The target is a bacterial DUF6985 domain-containing protein.

Target sequence: MTTIVVSYFDGAEVELDEEPDPDAPESAAALASFLALTEADRLLDTRHVFAFYKDYYEEAGKPEWLDAEMGVPQSPADIWDHVTPGPVTVKKGRKEDENWYVVMQAECGWDVERGLMMVWRNGATLTKVGGYNGHLTNVNAYADPALEAVVYKARNPEYTTRIAE

Starting binder: MKTLEELKKEFREVRKRFAKLREAFTEFILKYGDDGFDEDAYEAFFPTVDPEERLELRRRYYKLRKEIKKKEKELQ

Here is the predicted structure of the unmutated complex.
């Protein structure tokens, strides 16, 4: 059992579920890139996770029970108080996808059942946020190539977020 | 009356159960193909899981989280 220290989450210690593939140096490179991310990188990614929360909150009908459990975030960055980092895995993309992805099964206070899946393409760019569903990309999850740049695919399109240009 | 340590142990057990459900969901999804099943897959998967257990786990999660926060505040 291996643990890693994640600077992106302020030095949190999490499990690394499996070692990088020794026959694919890109796997170790993706992990190394991820471990180099910092709190500043996480704060720049806030909009994606906050959008997931807002979309969930509105879809659930702005429920009083959730306000009681979490409180109401006073700013988007407060959402990180409700996220717990979790185990990390590195996986190669499907078929023709030559990217390697760092995947974290995190937890969030608003959707405890599905959790918070976070995926960083090549360990460097957050490219997918949502409930944990096993897919490495939104393109695969929704069978829609137009979603290549989408990070959080919202039910309310107003909350859909994209990789920063 | 449970101690903070006992509450945290129970909370970790509830969190582990949710993690196992997410693992089972991933296996379910991969069995039926990967592309285009995200939202429909959740609806297809959850009837295969005991709805009473799901509801109880959810209630326990929030109850324990609240009790832990309360006890931590009292011990400060």
């Amino acid at each position: 059992m291996t643990t890693i220290v994640v600077s992106y989450f302020d030095g949190a210690e999490v499990e690394l579920d499996e070692e990088p593939d020794p026959d694919a140096p890109e796997s170790a490179a993706a992990l190394a890139s991820f471990l180099a991310l910092t709190e500043a990188d996480r704060l720049l990614d806030t909009r994606h996770v906050f959008a997931f929360y807002k979309d969930y909150y509105e879809e659930a009908g702005k429920p009083e029970w959730l306000d009681a459990e979490m409180g109401v975030p006073q700013s988007p960055a407060d959402i990180w108080d409700h996220v717990t980092p979790g185990p990390v895995t590195v996986k190669k993309g499907r078929k023709e996808d030559e990217n390697w992805y760092v995947v974290m099964q995190a937890e969030c206070g608003w959707d405890v059942e599905r959790g918070l899946m976070m995926v960083w393409r090549n360990g460097a760019t957050l490219t997918k946020v949502g409930g944990y569903n096993g897919h490495l990309t939104n393109v695969n999850a929704y069978a829609d190539p137009a979603l290549e740049a989408v990070v959080y695919k919202a039910r309310n399109p107003e909350y859909t977020t994209r990789i920063a240009e | 009356m449970k101690t903070l340590e006992e509450l945290k142990k129970e909370f970790r057990e509830v969190r582990k159960r949710f993690a196992k459900l997410r693992e089972a969901f991933t296996e379910f999804i991969l069995k039926y193909g990967d592309d285009g099943f995200d939202e429909d897959a959740y609806e297809a998967f959850f009837p295969t899981v005991d709805p009473e257990e799901r509801l109880e786990l959810r209630r326990r999660y929030y109850k324990l989280r609240k009790e832990i926060k309360k006890k931590e505040k009292e011990l400060q």

All structures and effects on binding described here come from computational prediction, and none has been measured.

## Mutant 1: R22E

Arg22, in the binder's first helix, hydrogen-bonds to the backbone of target Val112 and packs against Arg114, Gly115 and Tyr132. If R22E is applied, predicted binding drops sharply. The mutant has no reliable docked position, so its contacts cannot be read. A shorter, negative side chain probably cannot replace arginine as a donor to the target backbone. The starting design remains the best so far.

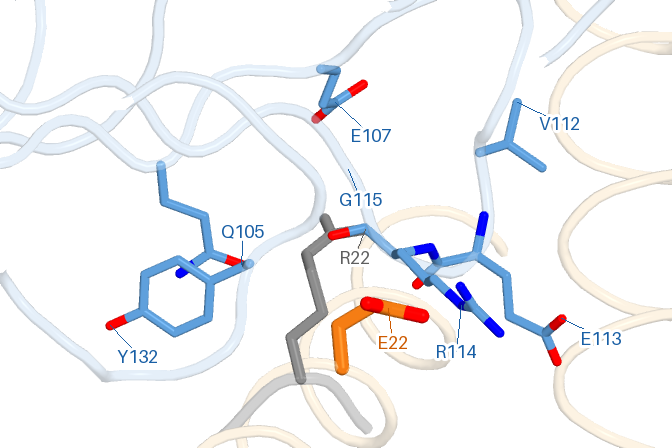
R22E laid onto the earlier pose near target Val112, Arg114 and Tyr132, with the old side chain gray, the new one orange and target residues blue, as in all close-ups. These views use one predicted model apiece and draw its polar contacts as dashes; a bond that most other predictions lack is treated as absent in the text.

## Mutant 2: R65N

Binder Arg65, in the third helix, hydrogen-bonds to target His82. With R65N, the binder is predicted to be about as tight as the best design so far. Asn65 makes no lasting contact, while elsewhere binder Phe37 gains contacts and Asp34 and Asp38 lose some. The bond to His82 appears dispensable, and the mutation is not kept.

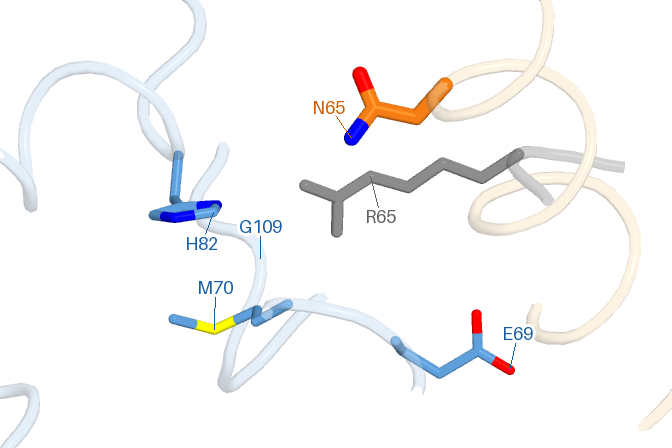
R65N near target Glu69, Met70 and His82.

## Mutant 3: D38V

Asp38, in the binder's second helix, packs against and hydrogen-bonds to target Asn133 and Tyr142. Given D38V, the binder is expected to bind better. Valine gives up those hydrogen bonds but packs against both residues and also Ala141. A plausible reason is that partly burying a carboxylate costs more than its bonds repay, whereas a small nonpolar group fits without that penalty. This becomes the best design so far.

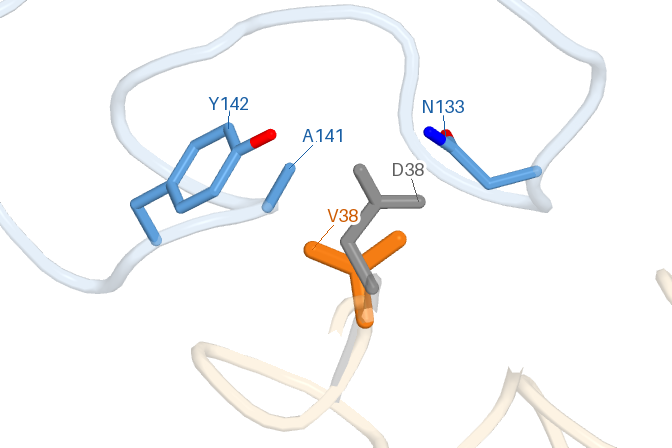
D38V with target Asn133, Ala141 and Tyr142.

## Mutant 4: F18N+R22N+K66H

Binder Phe18 packs on target Val112 and Glu113, Arg22 lies along the same loop and bonds to its backbone, and Lys66 forms a salt bridge with target Glu69. In the modelled complex, F18N+R22N+K66H reduces affinity greatly. No trustworthy binding mode emerges, and the mutant is dropped. Losing Arg22 is a natural suspect after mutant 1, but the lost aromatic ring and positive charge at the other positions could also contribute.

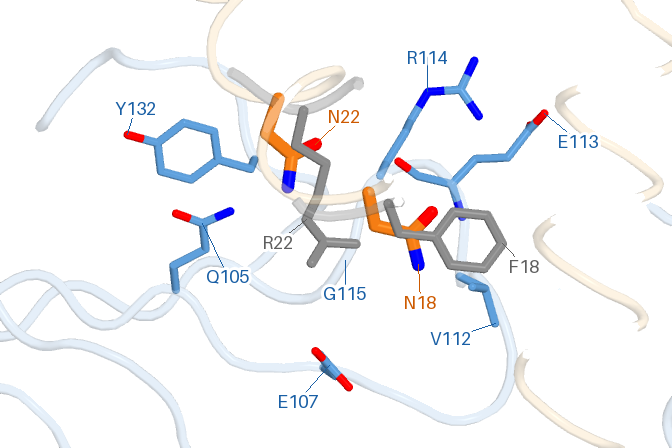
R22N and F18N near target Val112, Glu113, Arg114 and Tyr132.

## Mutant 5: F18L+E56A

Binder Phe18 rests on target Val112 and Glu113, while Glu56, in the third helix, has no stable contact. If F18L+E56A is applied, predicted binding stays about flat. Leu18 touches the same target residues, and Ala56 stays out of the interface. Position 18 therefore seems not to need a ring, since an aliphatic side chain covers the same patch. Neither mutation is adopted here.

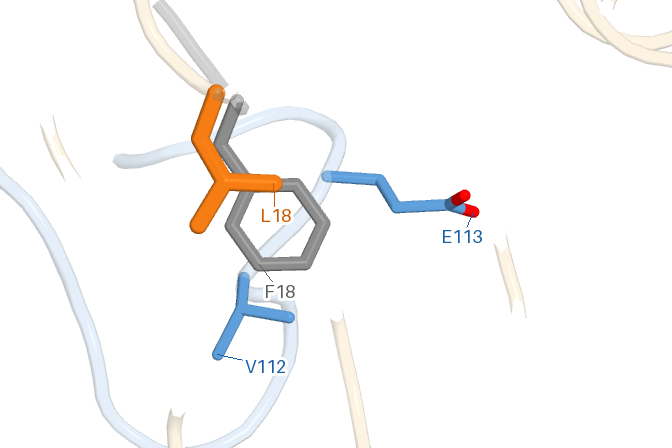
F18L beside target Val112 and Glu113.

## Mutant 6: R22L+E39D+R58L

Besides Arg22 on the target loop, this mutant alters binder Glu39, which hydrogen-bonds to target Tyr142 and pairs with Arg155, and binder Arg58, which packs on target Val112. R22L+E39D+R58L gives a far looser predicted binder than the best design so far, and is discarded.

Leu22 packs on target Gln105, Arg114 and Tyr132 but cannot hydrogen-bond to the backbone. The shorter Asp39 only grazes Tyr142 and loses the salt bridge, and Leu58 lies against target Glu113. The effects cannot be separated, but the result fits the idea that packing alone does not replace Arg22.

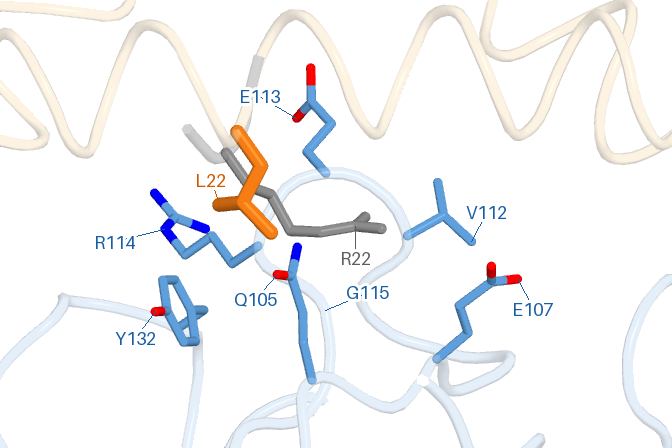
R22L with target Gln105, Val112, Arg114 and Tyr132.

## Mutant 7: F25W+V38A+Y42K+Y62N

Binder Phe25 packs on target Tyr132 and Asn133, and Val38 on Asn133, Ala141 and Tyr142. Binder Tyr42 lies against target Arg114 and bonds to the backbone of Gly131 and Tyr132. Binder Tyr62 covers target Trp65, Glu69 and Val112 and bonds to the Gly109 backbone. Given F25W+V38A+Y42K+Y62N, the binder is predicted to bind worse.

The binder shifts on the target. Trp25 now meets Arg114, Ala38 loses steady contact, and Lys42 only brushes the like-charged Arg114. Asn62 keeps the Gly109 bond but leaves Trp65 and Val112. Lost nonpolar packing at several sites is a likely cause, and the mutant is not kept.

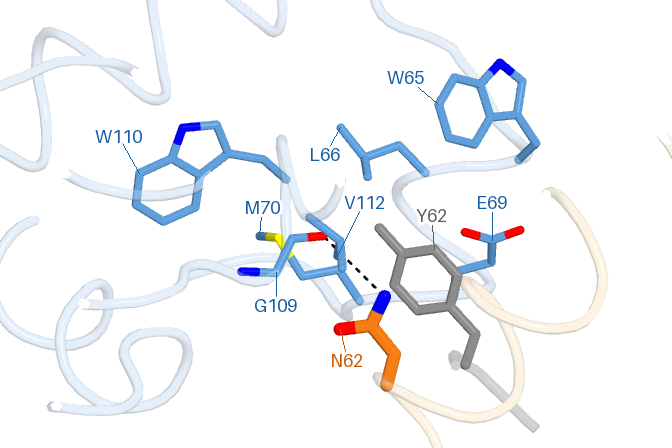
Y62N near target Trp65, Glu69, Gly109 and Val112.

## Mutant 8: P51E

Pro51, in the binder's third helix, has no persistent contact with the target. For the modelled complex, P51E is an affinity-neutral change. Glu51 makes no steady contact either, which probably explains the indifference. The D38V design remains the best so far.

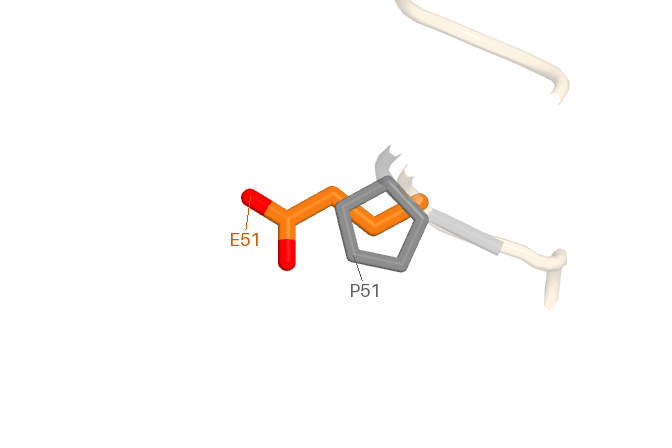
P51E, with no target residue near enough to draw.

## Mutant 9: D35E+E39I+K66E

Each of these binder residues forms a salt bridge: loop residue Asp35 with target Arg94, Glu39 with Arg155, and Lys66 with Glu69. Glu39 also bonds to target Tyr142. If D35E+E39I+K66E is applied, computed binding falls steeply.

All these bridges disappear. Glu35 keeps its charge but packs on target Asn140 instead, and Ile39 and Glu66 make no stable contacts. The binder's first helix also loses some packing on target Tyr132 and Asn133. Reversing the charge near Glu69 is plausibly repulsive, although no single mutation can be blamed. The mutant is dropped.

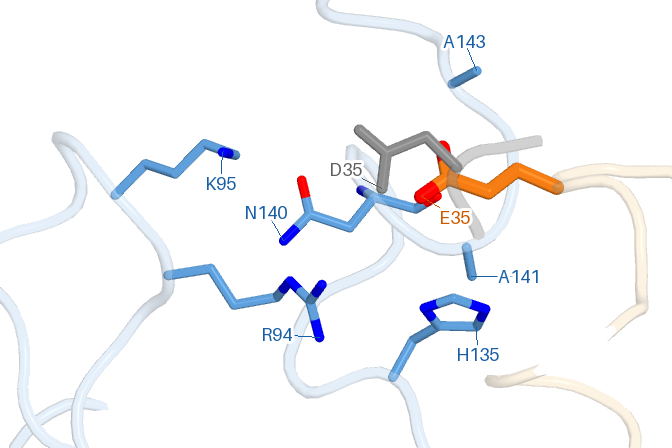
D35E near target Arg94, Lys95 and Asn140.

## Mutant 10: Y62F

Binder Tyr62 packs on target Trp65, Glu69 and Val112 and hydrogen-bonds to the Gly109 backbone. Y62F yields a binder predicted to be about as tight as the best design so far. Phenylalanine retains the packing but lacks the hydroxyl and the bond. Since Asn62 kept that bond and lost packing in a weaker mutant, the ring seems to be the useful part. The change is not adopted here.

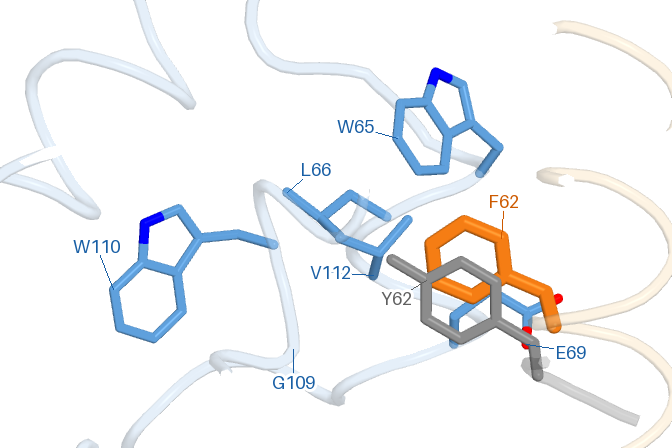
Y62F with target Trp65, Glu69, Gly109 and Val112.

## Mutant 11: T3S+Y42W+K66R

Binder Thr3 is outside the interface. Tyr42 packs on target Arg114 and bonds to the backbone of Gly131 and Tyr132, and Lys66 pairs with target Glu69. Given T3S+Y42W+K66R, the binder is expected to bind better.

Ser3 makes no steady contact. Trp42 keeps the Arg114 packing and the Tyr132 bond, Arg66 preserves the salt bridge, and binder Glu43 gains one with target Arg114. The larger ring may offer arginine a better face to lie on, and Arg66 may engage the carboxylate better, but neither is tested alone. This is the new best design so far.

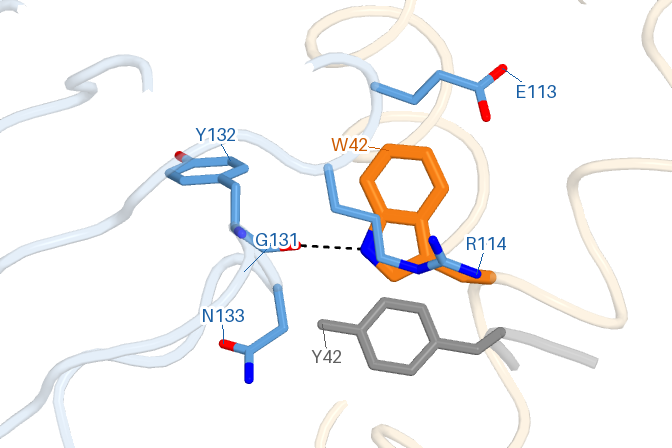
Y42W near target Arg114, Gly131 and Tyr132.

## Mutant 12: F18L+T26A+I29T+Y62F

In the binder's first helix, Phe18 packs on target Val112 and Glu113, Thr26 grazes Tyr132, and Ile29 packs on Asn133. Binder Tyr62 covers target Trp65, Glu69 and Val112 and bonds to Gly109. In the modelled complex, F18L+T26A+I29T+Y62F enhances affinity.

Ala26 packs on target Tyr132 and Asn133, Thr29 hydrogen-bonds to the Gly134 backbone, and binder Leu30 now touches Gly134. Leu18 makes only light contact, and Phe62 keeps its packing. Binder Arg65 gains a salt bridge with target Glu69, while the Glu43 bridge and the Trp42 backbone bond are lost.

F18L and Y62F looked neutral earlier, so smaller side chains at 26 and 29 may be letting the helix settle closer, though this is not isolated. All four mutations are carried forward.

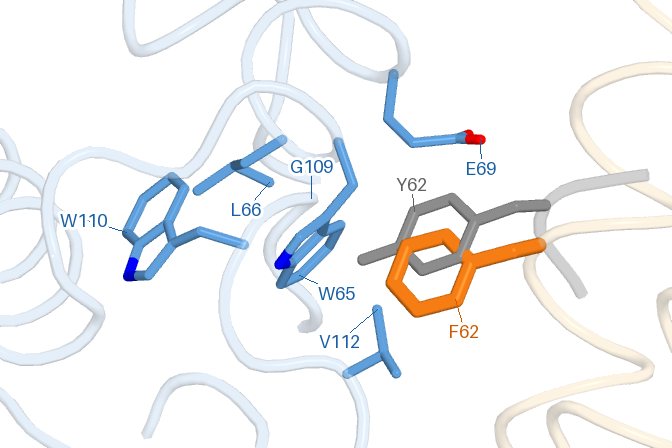
Y62F beside target Trp65, Glu69 and Val112.

## Mutant 13: G33Y+D34P

Gly33 and Asp34 lie in the loop between the binder's first two helices, and neither now makes steady contact. If G33Y+D34P is applied, predicted binding goes up.

The backbone of Tyr33 hydrogen-bonds to target His135, and that of Pro34 to Arg94 and Asn140. Binder Phe37 takes over from Gly36 in bonding to the Ala141 backbone. Because the new bonds use the binder's main chain, the gain probably reflects loop shape: replacing glycine and introducing proline both restrict flexibility. The pair joins the best design so far.

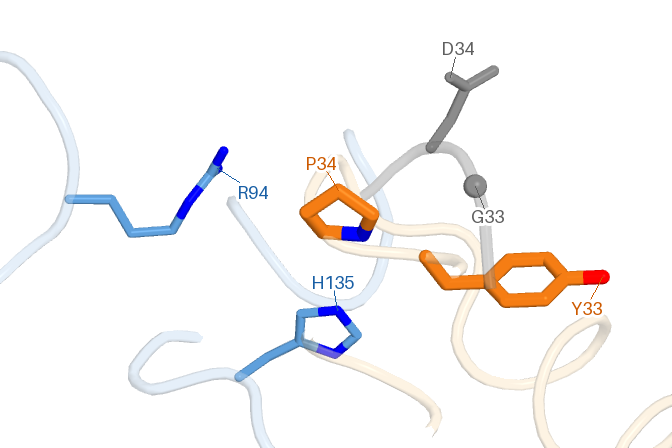
D34P and G33Y near target Arg94 and His135, with the old binder laid onto the new pose.

## Mutant 14: R15Y+E23I

In the binder's first helix, Arg15 forms a salt bridge with target Glu107, and Glu23 lightly touches Gln105 and Tyr132. R15Y+E23I makes a looser predicted binder than the best design so far. Tyr15 packs on Glu107 but cannot complement its charge, Ile23 remains marginal, and binder Arg22 loses a hydrogen bond to target Gln105. The missing salt bridge is a likely cause, though E23I may contribute. Neither mutation is kept.

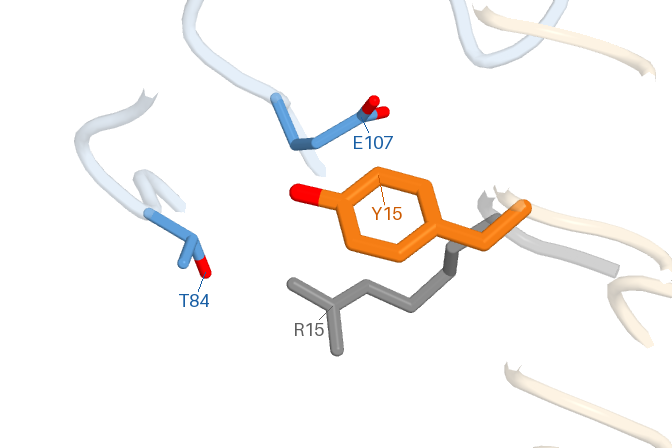
R15Y with target Thr84 and Glu107.

## Mutant 15: M1G+R17K+F37D+V38E

Binder Met1 and Arg17 have no lasting contacts. Phe37 packs on target Ala143, Val38 packs on Asn133, His135, Ala141 and Tyr142, and both bond to Ala141 through their backbones. Given M1G+R17K+F37D+V38E, the binder is predicted to bind worse.

Gly1 and Lys17 stay uninvolved, and Asp37 keeps its backbone bond but leaves Ala143. Glu38 gains a salt bridge with target Lys128 and a hydrogen bond to Asn133, yet loses His135 and its backbone bond. As mutant 3 suggested, a carboxylate may suit this site poorly even when it finds partners, although F37D could share responsibility. The mutant is set aside.

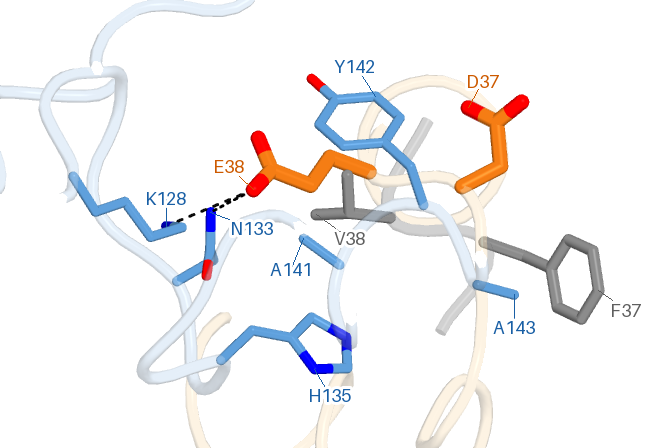
V38E and F37D near target Lys128, Asn133, Ala141, Tyr142 and Ala143.

## Mutant 16: F37K

Binder Phe37 packs on target Ala143 and makes a main-chain hydrogen bond with Ala141. For the modelled complex, F37K is roughly affinity-neutral. Lys37 still packs on Ala143, presumably through its long aliphatic stem, while the backbone bond and binder Val38's contact with target His135 lapse. The ring appears unnecessary here, and the mutation is not kept.

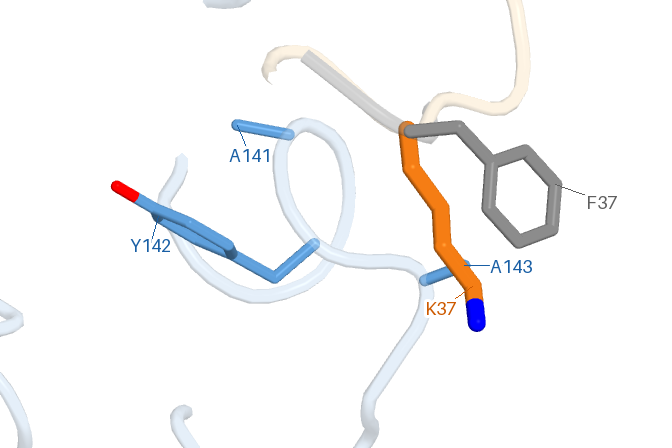
F37K beside target Ala141, Tyr142 and Ala143.

## The best design and what the target wants

The best design overall is mutant 13, which carries T3S+F18L+T26A+I29T+G33Y+D34P+D38V+Y42W+Y62F+K66R. It is predicted to bind far better than the starting design, with a confidently modelled interface.

Final binder: MKSLEELKKEFREVRKRLAKLREAFAEFTLKYYPDGFVEDAWEAFFPTVDPEERLELRRRYFKLRREIKKKEKELQ

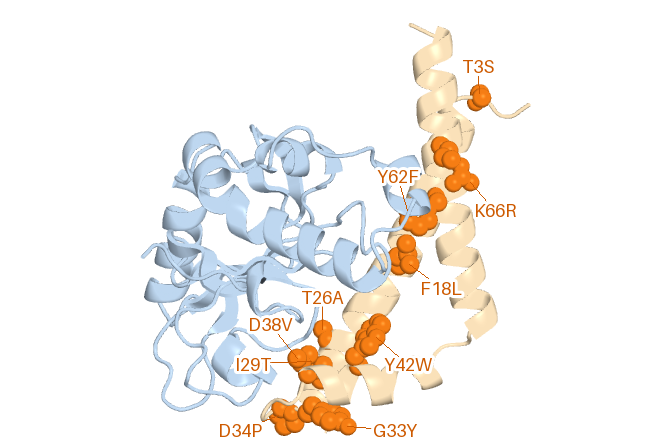
The final complex, with the target pale blue, the binder pale orange and side chains that differ from the start as orange spheres.

The predictions most consistently favor arginine at binder position 22, bonding to the backbone of target Val112 and Glu113 and packing against Arg114 and Tyr132. Every mutant that replaces it fares far worse. The best-supported single improvement is a small, branched nonpolar residue, valine, at binder position 38, against target Asn133, Ala141 and Tyr142.

Evidence from combined mutations favors aromatic rings at binder position 42, against target Arg114, and at 62, against target Trp65 and Val112, where the hydroxyl is optional. It also favors small residues at 26 and 29 along target Tyr132 to Gly134, and a loop with Tyr33 and Pro34 whose backbone meets target His135, Arg94 and Asn140. Complementary charges appear worth keeping: binder Arg15 for target Glu107, Asp35 for Arg94 and Lys95, and a positive residue at 66 for Glu69.

Binder positions 18, 37, 51, 56 and 65 each tolerate a substitution with little predicted effect. The predictions argue against replacing Arg22, putting an acid at 38, shrinking the packing residues at 38, 42 and 62 together, or stripping away several salt bridges at once.